User: The target is the probable mycobacterial cidal antitoxin Rv3188.

Target sequence: MAVTLDRAVEASEIVDALKPFGVTQVDVAAVIQVSDRAVRGWRTGDIRPERYDRLAQLRDLVLLLSDSLTPRGVGQWLHAKNRLLDGQRPVDLLAKDRYEDVRSAAESFIDGAYV

Starting minibinder: SYEKMLLANLLFLIFKMVRRFRIDASNVNISKMVRAFFAEKGGKPSEDDIYKFVEEVQEKLGMSEEQKKKFMEQFKEEFERFLEAIEEELEEEQ

All structures and binding outcomes here are predictions from modeled complexes, not measurements.

Determine whether binding rises after the binder edits K4R and R81E.

Reply: Yes, predicted binding rises, and both edits carry forward. In binder helix 1, Arg4 sits near the target's positively charged Arg43, as lysine does, and also near Lys19. In helix 4, residue 81 only grazes target Pro71 before and after. Binder Phe12 loses its contact with target Val62. These contacts don't explain the gain, and neither edit can be credited alone.

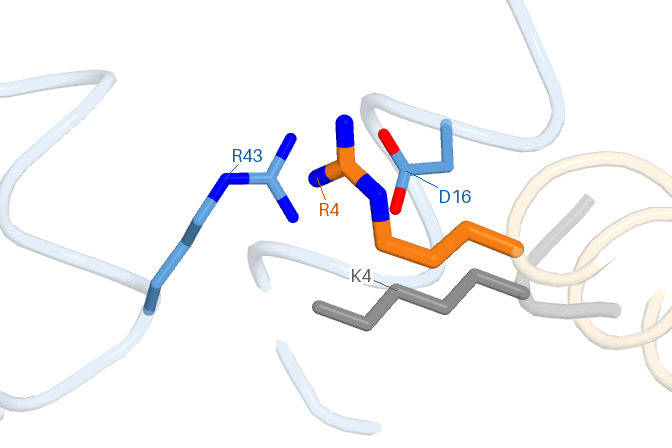
K4R beside target Asp16 and Arg43, with the old side chain gray, the new one orange and target residues blue. The close-ups each come from a single predicted structure, whose polar contacts are dashed; a bond that most other predictions lack is treated as absent in the text.

User: Is the design with R35Q and E88Y worse at binding than the best design so far?

Reply: Yes, it is predicted to be far worse, with no reliable placement on the target. Arg35, in binder helix 2, forms salt bridges with target Glu10 and Glu13, while Glu88 in helix 4 only brushes target Arg72. Neutral glutamine cannot keep those bridges, a plausible cause, although the tyrosine may contribute.

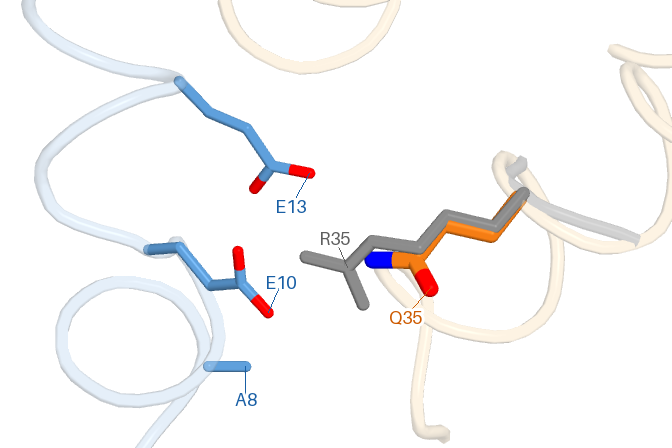
R35Q overlaid on the earlier pose, with target Ala8, Glu10 and Glu13.

User: Does F15R weaken or strengthen the binder's grip?

Reply: It greatly weakens the predicted grip, leaving the binding pose uncertain. Phe15 in binder helix 1 rests against target Leu5, Arg59 and Leu63. Arginine probably suits this spot poorly because it brings positive charge beside two leucines and another arginine.

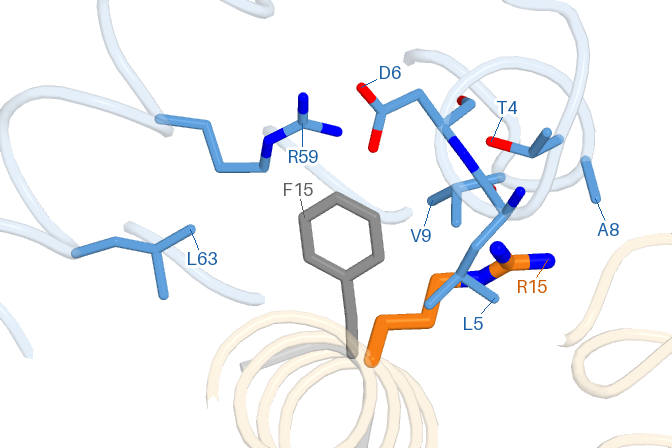
F15R overlaid on the earlier pose, with target Leu5, Arg59 and Leu63.

User: Assess whether I86L damages binding.

Reply: It does; modeled binding suffers badly, and no dependable pose emerges. Ile86 in binder helix 4 lies against target Pro20. Leucine is similarly hydrophobic but branches differently, so shape may matter, though that contact hardly explains so large a loss.

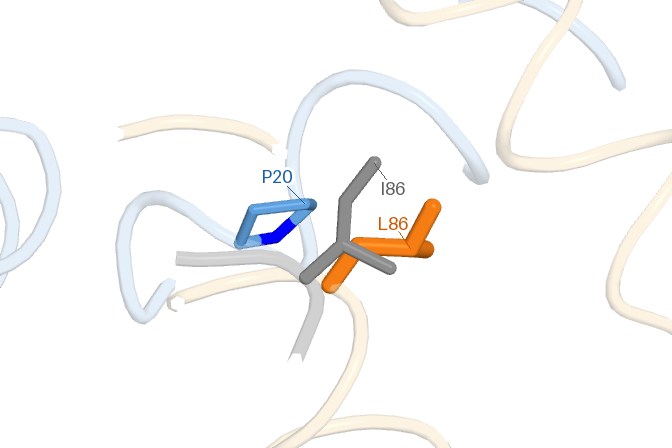
I86L beside target Pro20.

User: Should the design with R4I and F12I be considered a downgrade?

Reply: Yes, a large predicted downgrade, without a trustworthy pose. Binder Phe12 nestles among target Ala17, Phe21, Arg59 and Leu63, where isoleucine may not replace its broad ring. R4I removes a charge near target Lys19 and Arg43, which looks harmless, but the two effects cannot be separated.

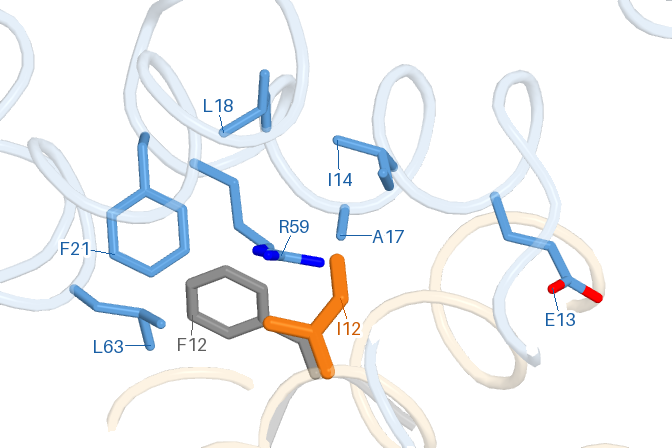
F12I overlaid on the earlier pose, with target Ala17, Phe21, Arg59 and Leu63.

User: What's the binding outcome of F15N?

Reply: A steep predicted reduction, with the binder's placement unresolved. Small, polar asparagine is a poor substitute for a ring against target Leu5, Arg59 and Leu63. Together with F15R, this suggests the position needs hydrophobic bulk.

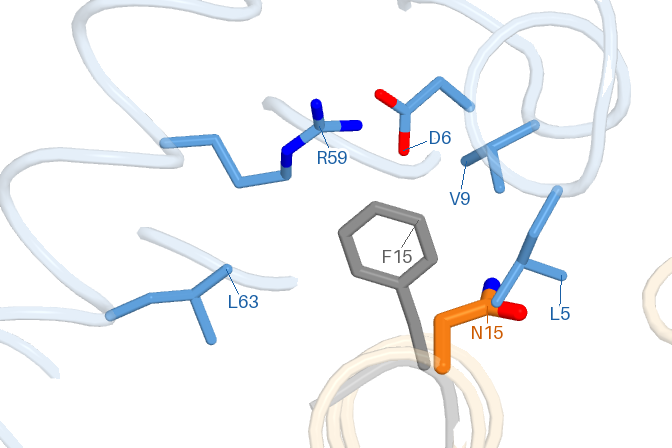
F15N overlaid on the earlier pose, with target Leu5, Arg59 and Leu63.

User: Determine whether binding rises after R4L and R19N.

Reply: No, computed binding falls sharply, and the pose is uncertain. Arg19 in binder helix 1 forms a salt bridge with target Asp60, for which asparagine lacks the charge and probably the reach. Replacing binder Arg4, near target Lys19 and Arg43, may also matter.

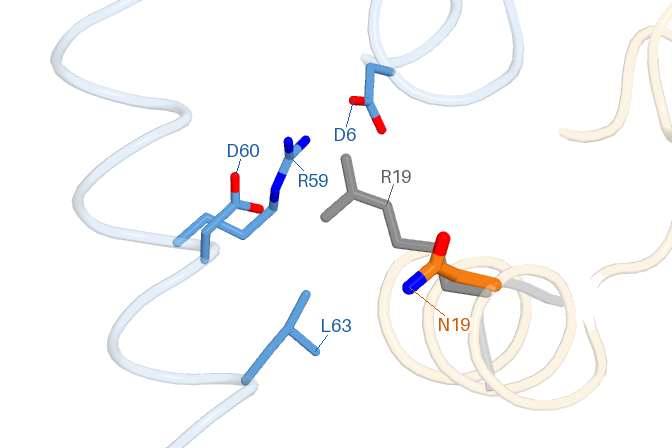
R19N overlaid on the earlier pose, with target Arg59, Asp60 and Leu63.

User: Is the R35Y design worse than the best design so far?

Reply: Yes, far worse in the prediction, with no settled pose. This time binder Arg35 changes alone. Tyrosine offers bulk and a hydroxyl but no positive charge, supporting the inference that the bridges to target Glu10 and Glu13 matter.

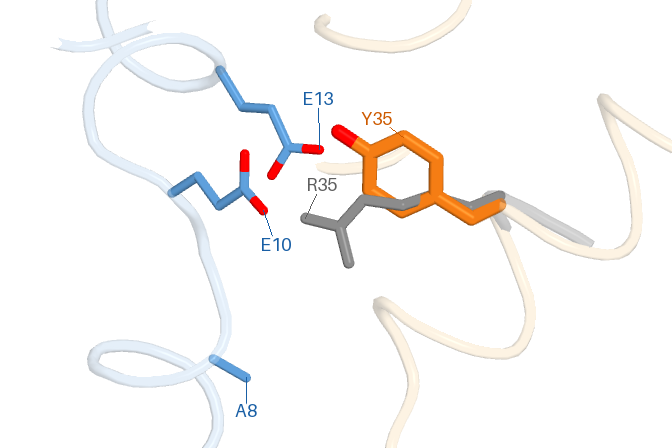
R35Y overlaid on the earlier pose, with target Ala8, Glu10 and Glu13.

User: Does R19P weaken or strengthen the grip?

Reply: It severely weakens the expected grip, and the binder cannot be placed reliably. Proline cannot bridge to target Asp60 as arginine does. It also lacks a backbone amide hydrogen, so it may disrupt binder helix 1.

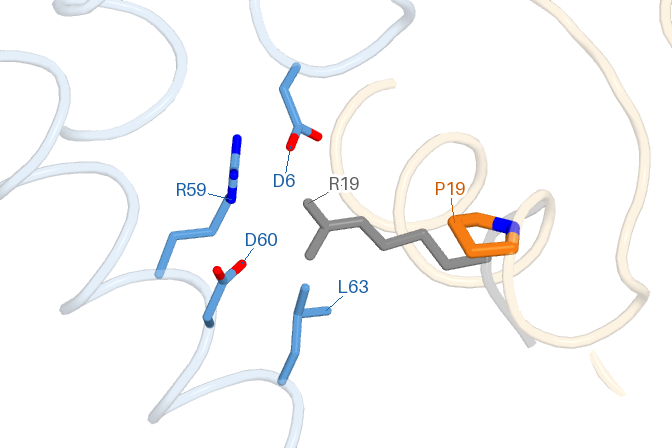
R19P overlaid on the earlier pose, with target Arg59, Asp60 and Leu63.

User: Assess whether M5K with F15I damages binding.

Reply: It does; predicted binding suffers heavily, leaving the pose in doubt. In binder helix 1, lysine puts a charge where Met5 touches target Pro20. Isoleucine keeps position 15 hydrophobic but may not reach across target Leu5, Arg59 and Leu63. Either edit could be responsible.

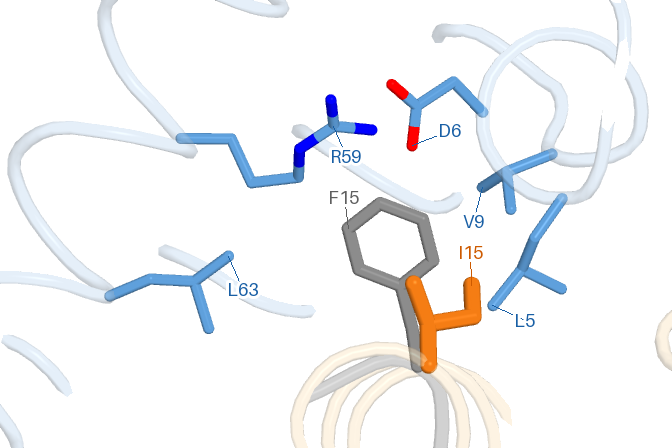
F15I overlaid on the earlier pose, with target Leu5, Arg59 and Leu63.

User: Does the design with R19L and I86K count as a downgrade?

Reply: Yes, a major modeled downgrade, with no convincing pose. Leucine gives up the charge that pairs with target Asp60, while lysine replaces a hydrophobic partner of target Pro20. Both binder positions are sensitive to single edits, so both may contribute.

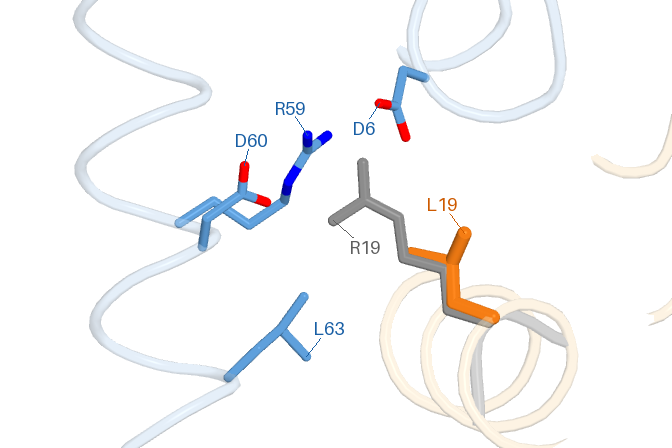
R19L overlaid on the earlier pose, with target Arg59, Asp60 and Leu63.

User: What's the binding outcome of F82L?

Reply: A large predicted improvement, so it joins K4R and R81E in the best design so far. In binder helix 4, Phe82 contacts target Phe21 and Pro71. Leu82 keeps only Phe21, while binder Glu81 now settles against target Thr70 and Pro71. The smaller side chain may let the helix fit more snugly.

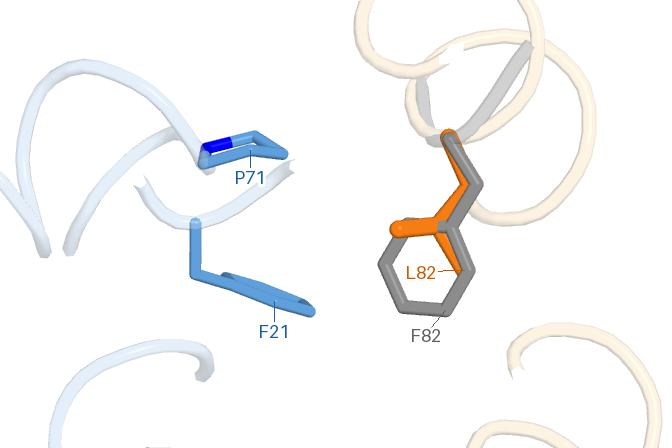
F82L beside target Phe21 and Pro71.

User: Determine whether binding rises after N9S.

Reply: Yes, predicted binding rises, and the edit is kept. Asn9 in binder helix 1 presses against target Ala17 and Pro20, whereas serine only skims them. Less contact may help here by easing crowding or burying less polar surface against nonpolar residues.

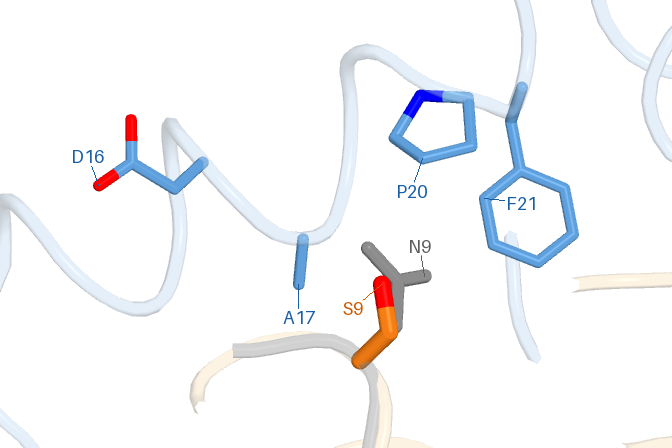
N9S beside target Asp16, Ala17, Pro20 and Phe21.

User: Is the K16L design worse than the best design so far?

Reply: Yes, its computed binding is much worse. Lys16 in binder helix 1 lies against target Leu63 and Ser66, hydrogen bonds to Ser66's side chain and backbone, and forms a salt bridge with Asp67. Leucine retains only the Leu63 contact, so the missing polar network probably explains the loss.

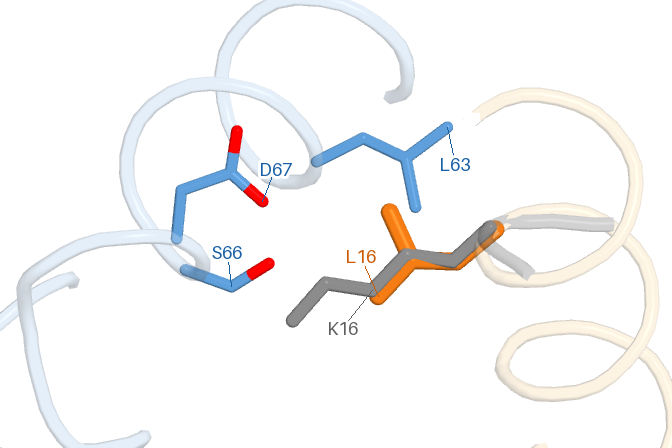
K16L beside target Leu63, Ser66 and Asp67.

User: Does K16Y weaken or strengthen the grip?

Reply: It greatly weakens the modeled grip. Tyrosine touches target Leu63 and hydrogen bonds to Asp67, but loses the salt bridge and the Ser66 contacts. A neutral hydrogen bond apparently cannot replace lysine's charged network.

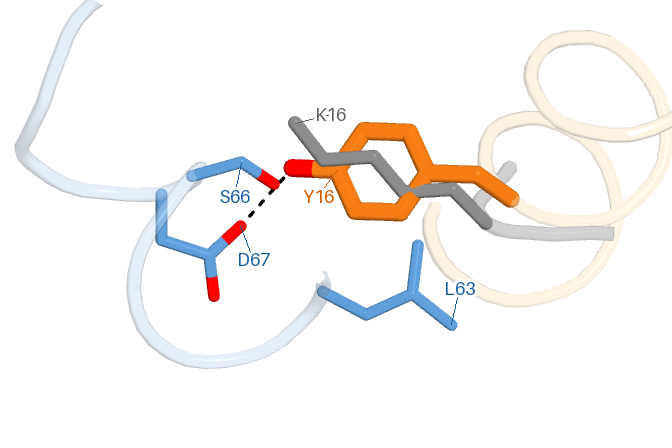
K16Y beside target Leu63, Ser66 and Asp67.

User: Assess whether R4K with R19P damages binding.

Reply: It does; predicted binding drops steeply, with no reliable pose. R4K restores the starting lysine where binder Arg4 now leans on target Arg43. R19P removes the arginine that bridges to target Asp60 and touches Leu63. Proline alone is very damaging in an earlier design, making it the likelier cause.

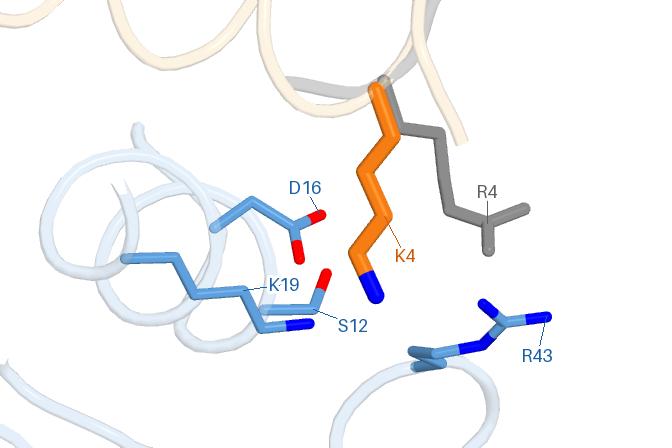
R4K overlaid on the earlier pose, with target Asp16, Lys19 and Arg43.

User: Which design is best overall?

Reply: The one carrying K4R, N9S, R81E and F82L. It is predicted to bind far better than the start, with a confidently modeled interface.

Its sequence: SYERMLLASLLFLIFKMVRRFRIDASNVNISKMVRAFFAEKGGKPSEDDIYKFVEEVQEKLGMSEEQKKKFMEQFKEEFEELLEAIEEELEEEQ

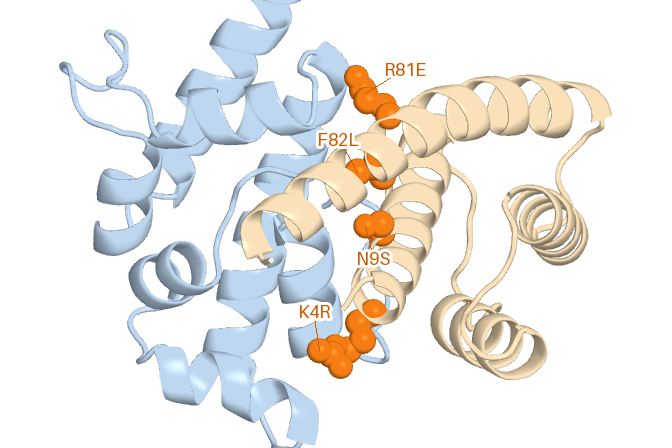
The whole final complex, with the target pale blue, the binder pale orange and side chains that differ from the start as orange spheres.

User: What does this target want from a binder?

Reply: The predictions favor long, positive side chains facing the target's acids: binder Lys16 with target Asp67 and neighboring Ser66, Arg19 with target Asp60, and Arg35 with target Glu13. Binder Arg20 also bridges to target Asp67, and Glu88 to target Arg72, though no design isolates either.

They also favor hydrophobic contacts of particular shapes: binder Phe15 against target Leu5, Ile86 against target Pro20, and probably Phe12 among target Ala17, Phe21, Arg59 and Leu63. Smaller side chains do better at binder positions 82 and 9, namely leucine and serine. Binder Arg4 and Glu81 are supported only as a pair.

The predictions disfavor neutralizing binder positions 16, 19 or 35, placing proline at 19, making 15 polar or charged, and even exchanging isoleucine for leucine at 86.